# Reshaping a Nanobody Against a CsgD Family Regulator

A leucine stood out at this site, a greasy side chain on a helix among mostly polar neighbours. It belonged to our target, a DNA-binding CsgD family transcriptional regulator from Sphingomonas.

The target sequence: MNFYPNVRLTSREEEVCRLVIKGLSAAEIGHCLGISARTVDQHCNNVSLKLGSENRAHMVAHLLVRGLIVITTADL

The starting nanobody: QVQLVESGGGLVQAGGSLRLSCAASGFTFSSSVMGWYRQAPGKQRELVAAISDDGGTNYADFVKGRFTISRGNAKNTVYLQMNSLSVEDTAVYYCATFLNDESTGRNRRYWGQGTQVTVSS

This is the structural model for those sequences.
Amino acid sequence: MNFYPNVRLTSREEEVCRLVIKGLSAAEIGHCLGISARTVDQHCNNVSLKLGSENRAHMVAHLLVRGLIVITTADL
Amino acid sequence: QVQLVESGGGLVQAGGSLRLSCAASGFTFSSSVMGWYRQAPGKQRELVAAISDDGGTNYADFVKGRFTISRGNAKNTVYLQMNSLSVEDTAVYYCATFLNDESTGRNRRYWGQGTQVTVSS
Repeated sequence: MNFYPNVRLTSREEEVCRLVIKGLSAAEIGHCLGISARTVDQHCNNVSLKLGSENRAHMVAHLLVRGLIVITTADL
Repeated sequence: QVQLVESGGGLVQAGGSLRLSCAASGFTFSSSVMGWYRQAPGKQRELVAAISDDGGTNYADFVKGRFTISRGNAKNTVYLQMNSLSVEDTAVYYCATFLNDESTGRNRRYWGQGTQVTVSS
């Protein structure tokens, strides 16, 4: 049984999270998206709190298990 | 150092209302996400509501429009207005934030000490 609250990511939060899952650093994500590494971290922290995760690794687990981000072998 | 201090809890009759406050210090409040969690006896701590730095909100499904999260950046305070309370809302309510610790490069969640809300039938 999937009991997960309805969590909505903003478009920017989703973009950041997709790149986190690909293994990019905050600085690398910032370069990709034209924003600062600090801004990337703010997006990650917003998402992490929304998901109820304990840290960034746990955030990634929540993103994948809840189906908020779908990945394939191409994302590895 | 990060401090989160909840207040406003107490005993209330079913159908009643409470307003929780959380005073925050030790970090840049206006650029941080804030949230409320709760933990009932024998249950896991669960998200109630979150508010991002730009004011965007997110609520757990069980809230069903009864609660409103808000923030006062000038007062470094996050609020939870709780209406139409029922016995199932009885829990310890915790204020929370998620910050990046620049000294270690790690992010983590921070909790307050919690405030008890008890709803009697």

Every structure and binding outcome here came from prediction, not measurement. Numbering runs sequentially along each chain, with no antibody scheme.

That leucine, target Leu49, began against binder Val33 in CDR1, Tyr37 in the framework and Arg109 in CDR3. Nearby, binder Phe98 spanned the target helix and the loop after it.

## 1. Candidate at positions 99 and 109

Leucine 99 to isoleucine and arginine 109 to methionine, both in CDR3, gave a far better predicted binder than the start.

Arg109 had formed a salt bridge with target Glu54 and hydrogen bonds to the backbone of Gly52 and Ser53. Met109 instead lay along all three, kept the Leu49 contact and made a backbone-to-backbone hydrogen bond with Glu54. Ile99 had no stable contact. A flexible, nonpolar chain may have suited this loop, though neither edit was tested alone. Both entered the working design.

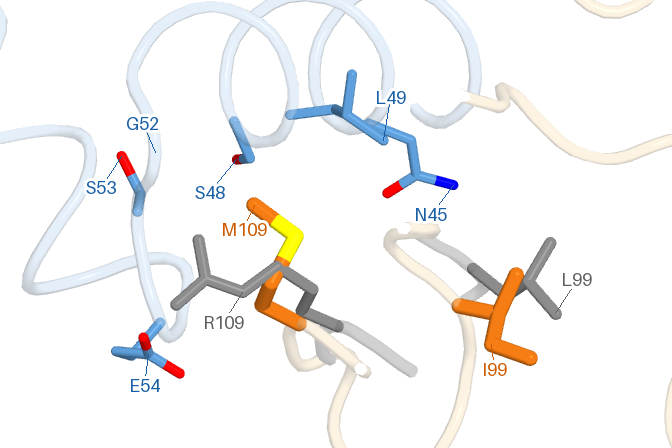
Arginine 109 to methionine and leucine 99 to isoleucine, with old side chains gray, new ones orange, and target residues including Leu49 and Glu54 blue. Each close-up shows one of several predicted models, with close polar atoms joined by dashes; the text goes by what most predictions agree on, which may be fewer bonds.

## 2. Candidate at positions 53 and 98

Built into the working design, aspartate 53 to glutamate in CDR2 and phenylalanine 98 to glycine in CDR3 greatly loosened predicted binding.

No reliable complex emerged. Asp53 had only grazed target Gln42, whereas Phe98 had covered Asn45, Ser48, Leu49 and Asn55. Glycine probably removed that packing and made CDR3 floppier, although the glutamate may have contributed.

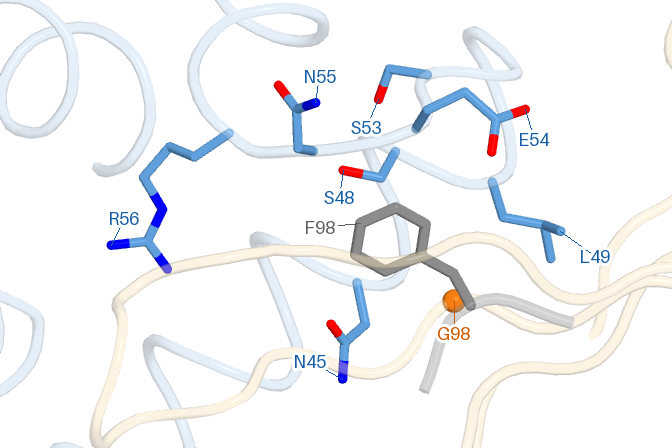
Phenylalanine 98 to glycine, beside target Asn45, Ser48, Leu49 and Asn55.

## 3. Candidate at positions 35 and 108

With glycine 35 to arginine in CDR1 and arginine 108 to leucine in CDR3, the nanobody was expected to bind far worse.

Gly35 had just brushed target Leu49, as Arg108 had Glu54, and the candidate could not be placed confidently. Such faint contacts explained little, but a long, charged arginine may not have fitted where glycine sat.

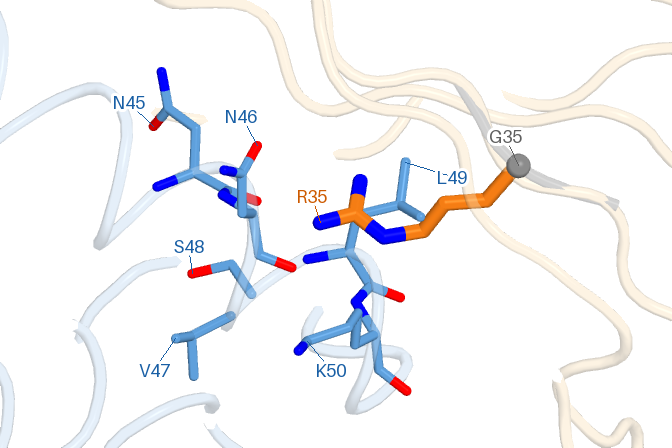
Glycine 35 to arginine, laid onto the earlier design's pose near target Leu49.

## 4. Candidate at positions 53 and 109

Aspartate 53 to serine in CDR2 and methionine 109 to threonine in CDR3 made a much poorer predicted binder.

Position 53 still only grazed target Gln42. Thr109 kept the backbone bond with Glu54 and added a hydrogen bond to Ser53's backbone, but methionine's packing vanished, as did a salt bridge from binder Asp61 to target Arg8. A short polar chain apparently could not replace that coverage.

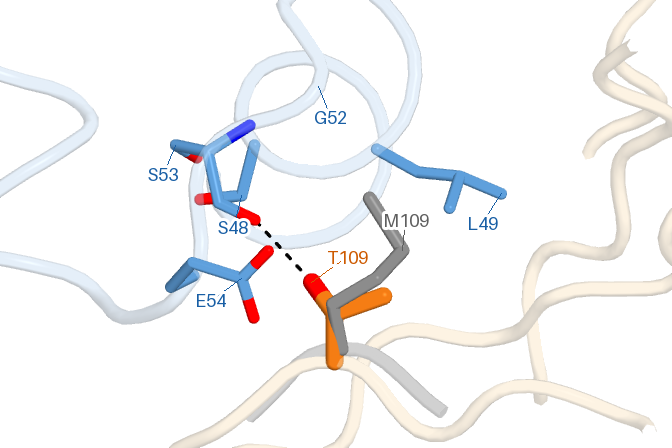
Methionine 109 to threonine, beside target Leu49, Gly52, Ser53 and Glu54.

## 5. Candidate at positions 107 and 109

Introduced into CDR3, asparagine 107 to tyrosine and methionine 109 to serine sharply weakened modelled binding.

In the working design, Asn107 had hydrogen-bonded to target Asn45. This candidate had no trustworthy pose. Serine, like threonine, may have been too short to cover the target loop, but its effect could not be separated from the tyrosine's.

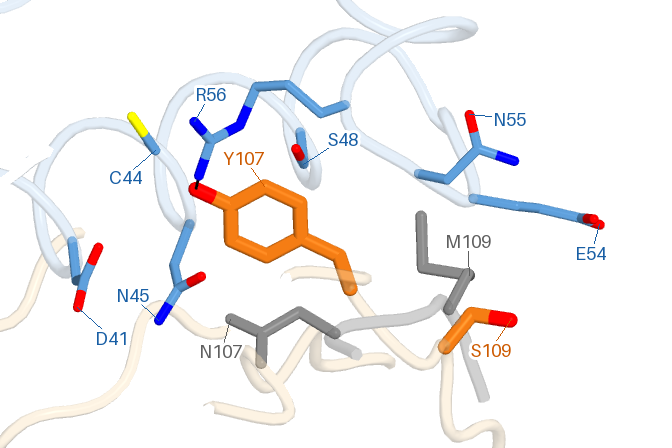
Asparagine 107 to tyrosine and methionine 109 to serine, near target Asn45, Glu54 and Arg56.

## 6. Candidate at positions 33 and 97

With valine 33 to methionine in CDR1 and threonine 97 to phenylalanine in CDR3, predicted binding was far worse.

Val33 had nestled against target Asn45, Asn46 and Leu49, while Thr97 scarcely reached Leu49. Both replacements added bulk near the helix, so crowding might explain why no convincing complex appeared.

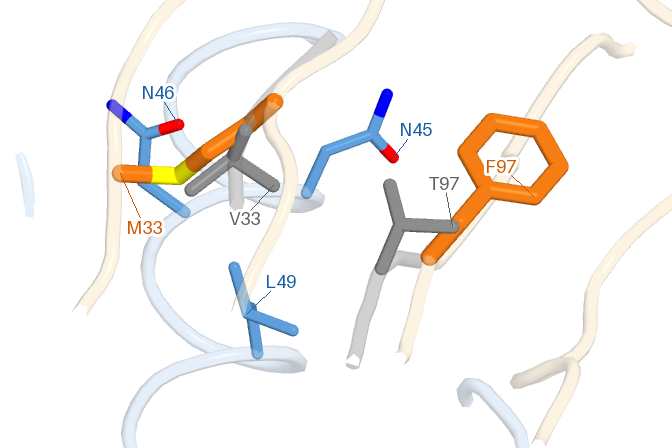
Valine 33 to methionine and threonine 97 to phenylalanine, by target Asn45, Asn46 and Leu49.

## 7. Candidate at positions 33 and 107

Valine 33 to proline in CDR1 and asparagine 107 to tyrosine in CDR3 yielded a better predicted binder.

Pro33 kept valine's contacts with target Asn45, Asn46 and Leu49, and its compact ring may have stiffened CDR1. Tyr107 traded a hydrogen bond to Asn45 for packing against Asn45 and Arg56. Either could have helped, and both joined the working design.

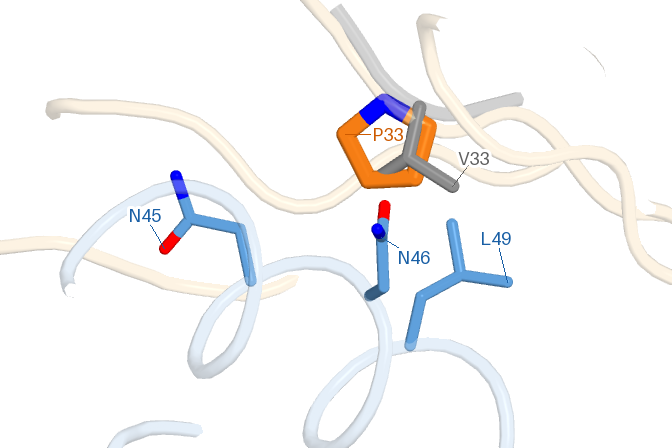
Valine 33 to proline, facing target Asn45, Asn46 and Leu49.

## 8. Candidate at positions 97 and 98

Engineered into CDR3, threonine 97 to arginine and phenylalanine 98 to valine greatly reduced predicted binding.

The Phe98 ring had by now reached target Arg56 as well. The edits removed that ring and put a large, charged residue where Thr97 had skimmed Leu49. Without a dependable pose, the loss could not be assigned to either.

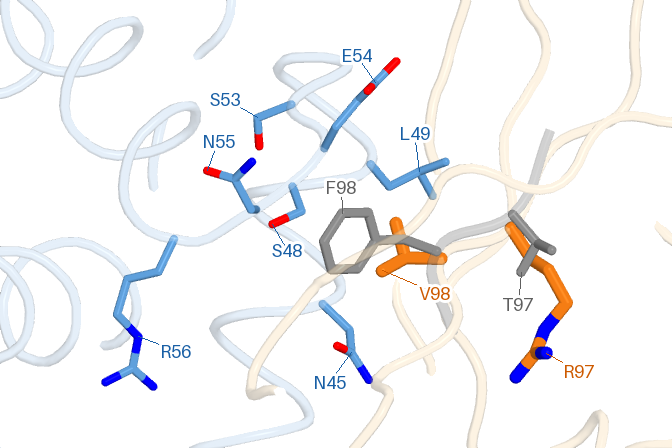
Phenylalanine 98 to valine and threonine 97 to arginine, near target Asn45, Leu49 and Arg56.

## 9. Candidate at positions 103 and 107

With serine 103 to glutamate and tyrosine 107 to asparagine in CDR3, the nanobody was expected to bind about the same.

Neither residue at 103 engaged the target steadily. Asn107 rested against Asn55 and hydrogen-bonded to Arg56's backbone, perhaps making up for tyrosine's packing. This hinted, without proof, that proline had mattered more in the earlier gain. The working design stayed unchanged.

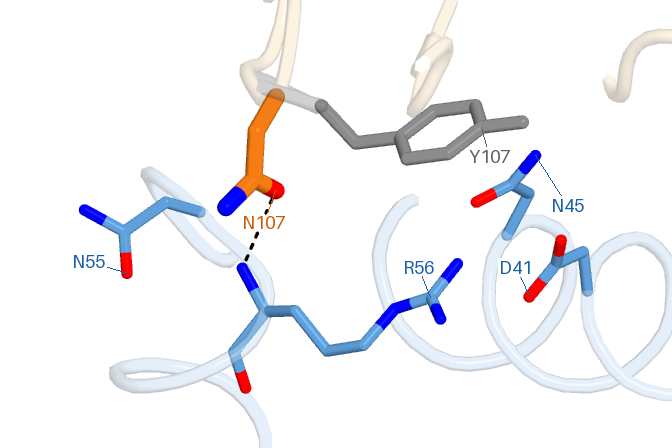
Tyrosine 107 to asparagine, beside target Asn45, Asn55 and Arg56.

## 10. Candidate at positions 58 and 98

Asparagine 58 to serine in CDR2 and phenylalanine 98 to aspartate in CDR3 produced a far poorer predicted binder.

Its placement was uncertain. Asn58 had leaned on target Lys50, which serine might not reach. Aspartate at 98 would have put a charge beside Leu49, where shedding its water was probably costly.

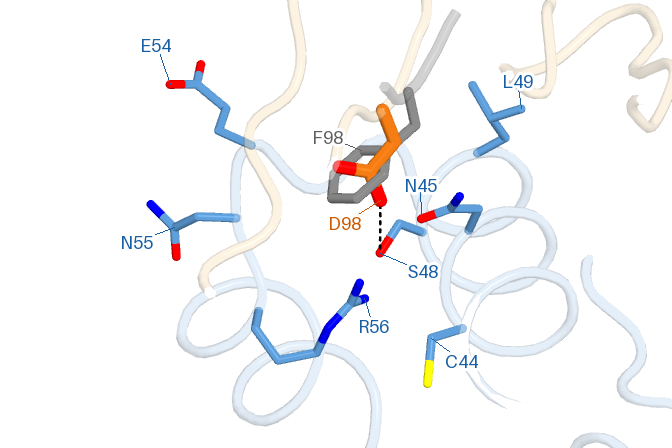
Phenylalanine 98 to aspartate, near target Asn45, Ser48, Leu49 and Arg56.

## 11. Candidate at positions 97 and 109

Placed in CDR3, threonine 97 to isoleucine and methionine 109 to leucine loosened computed binding.

Ile97, like threonine, hardly met target Leu49. Leu109 preserved the loop packing and the backbone bond with Glu54 but lost contact with Leu49, while binder Asp53 gained contacts with target Gln42 and Asn46. Branched leucine may have fitted less well than flexible methionine, though the isoleucine could also have been responsible.

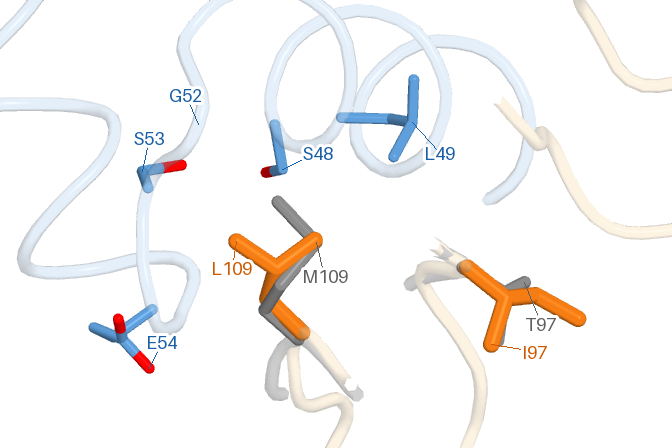
Methionine 109 to leucine and threonine 97 to isoleucine, by target Leu49, Gly52 and Glu54.

## 12. Candidate at positions 98 and 108

With phenylalanine 98 to leucine and arginine 108 to leucine in CDR3, modelled binding was much worse.

No credible complex formed. Leucine at 98 kept the nonpolar character but lacked the ring that had spanned the target helix and loop. Arg108 had only skirted Glu54 and Asn55, yet both candidates replacing it fared badly, so it may have supported CDR3's shape.

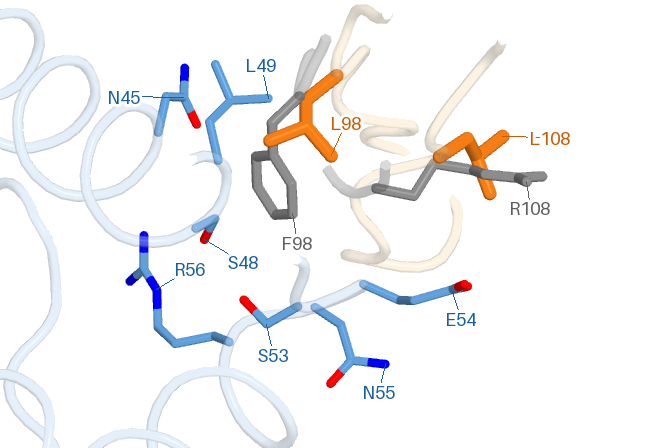
Phenylalanine 98 to leucine and arginine 108 to leucine, near target Leu49, Glu54 and Asn55.

## 13. Candidate at positions 33 and 35

Proline 33 to tyrosine and glycine 35 to asparagine, both in CDR1, gave a far weaker predicted binder.

Pro33 had sat against the target helix, with Gly35 at the edge of Leu49. The candidate found no reliable pose, again suggesting little room for bulk here.

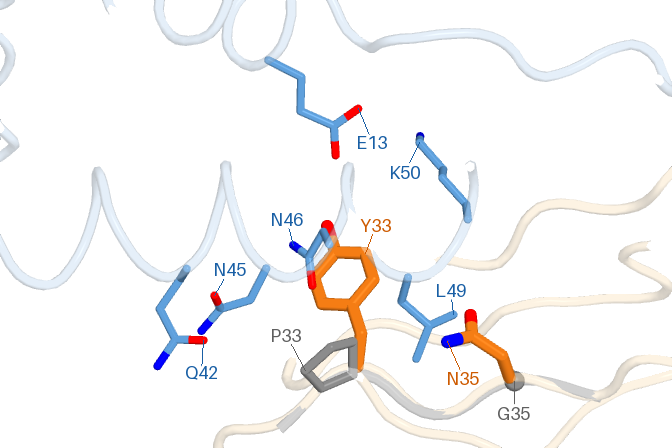
Proline 33 to tyrosine and glycine 35 to asparagine, laid onto the earlier design's pose by target Asn45, Asn46 and Leu49.

## 14. Candidate at positions 31 and 98

Added to the working design, serine 31 to aspartate in CDR1 and phenylalanine 98 to alanine in CDR3 weakened predicted binding.

Position 31 remained marginal to target Gln42. Ala98 still met Asn45, Ser48 and Leu49, but no longer Asn55 or Arg56. Binder Met109 also lost its Ser53 contact and its backbone bond with Glu54. The hold on the target loop seemed to slacken, despite a new hydrogen bond from binder Trp111 to Glu54.

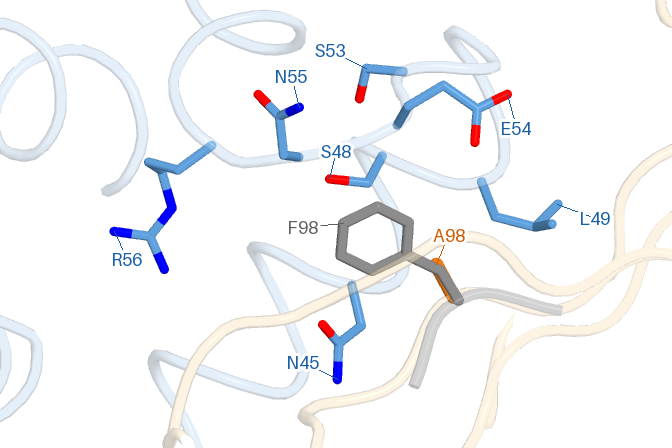
Phenylalanine 98 to alanine, beside target Asn45, Leu49, Asn55 and Arg56.

## 15. Candidate at positions 98 and 107

With phenylalanine 98 to valine and tyrosine 107 to glutamine in CDR3, the nanobody was predicted to bind better.

Val98 retained the packing against target Asn45, Ser48 and Leu49. Gln107 lay against Arg56 and hydrogen-bonded to it and to Ser48, while binder Asn100 gained contact with Asp41 and a hydrogen bond to Asn45. The smaller valine may have made room for this polar network. Its earlier poor showing thus probably reflected Arg97, or the absence of Gln107. Both edits were carried forward.

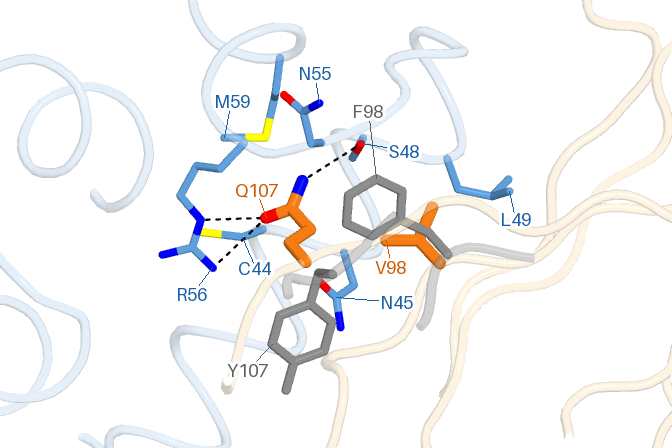
Phenylalanine 98 to valine and tyrosine 107 to glutamine, near target Asn45, Ser48, Leu49 and Arg56.

## 16. Candidate at positions 34 and 98

Methionine 34 to asparagine in CDR1 and valine 98 to glutamine in CDR3 made a far poorer predicted binder.

The contacts did not explain it. Position 34 still grazed target Leu49, and Gln98 kept valine's partners while adding a hydrogen bond to Ser53's backbone. Burying an amide may have been costly, or losing Met34, typically a core residue, may have unsettled the fold.

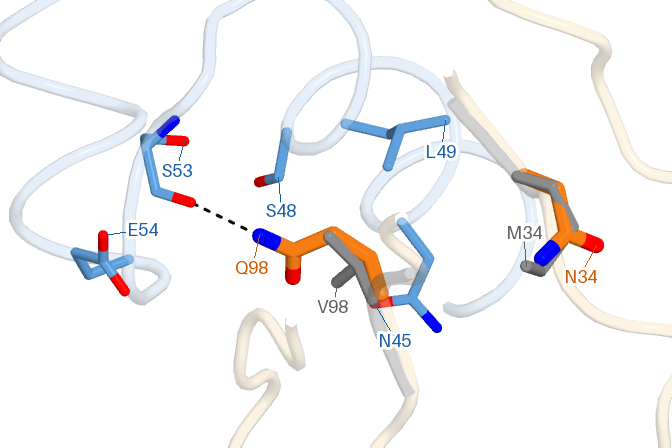
Valine 98 to glutamine and methionine 34 to asparagine, by target Asn45, Leu49 and Ser53.

## What the predictions favored

Candidate 15 was the best overall, with a confidently modelled interface and far better predicted binding than the start. It carried Pro33, Val98, Ile99, Gln107 and Met109.

Its sequence: QVQLVESGGGLVQAGGSLRLSCAASGFTFSSSPMGWYRQAPGKQRELVAAISDDGGTNYADFVKGRFTISRGNAKNTVYLQMNSLSVEDTAVYYCATVINDESTGRQRMYWGQGTQVTVSS

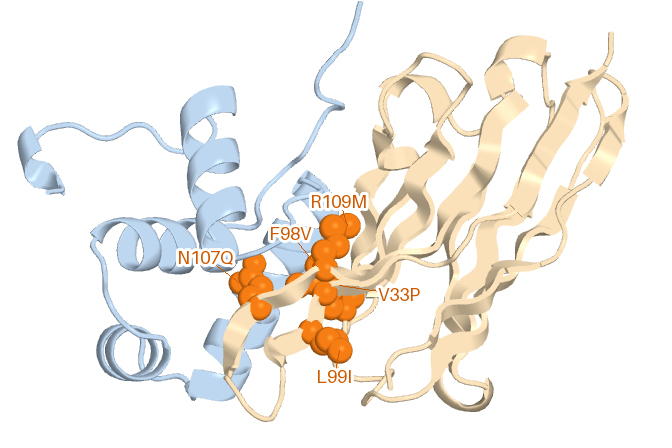
The whole final complex, target pale blue and binder pale orange, with side chains that differ from the start as orange spheres.

Edits always came in pairs, so these preferences remained inferences. Against target Asn45 and Leu49, the predictions favored compact, nonpolar binder residues: proline or valine at 33, and valine at 98 when partnered by Gln107, with phenylalanine serving otherwise. Position 107 accepted asparagine or tyrosine, but the best combination used glutamine to hydrogen-bond to target Ser48 and Arg56.

Along the target loop from Gly52 to Glu54, they favored flexible methionine at binder position 109, even though it no longer rested on Leu49 in the final model. Binder Tyr37, Asp53, Asn58, Asn100 and Trp111 supplied surrounding hydrogen bonds, and Leu47 lay against target Lys50.

The predictions disfavored candidates with added bulk at binder positions 33, 35 or 97, tiny or polar residues at 98, or short polar residues at 109. Leucine at 98, 108 or 109 and asparagine at 34 also appeared only in weaker predicted binders.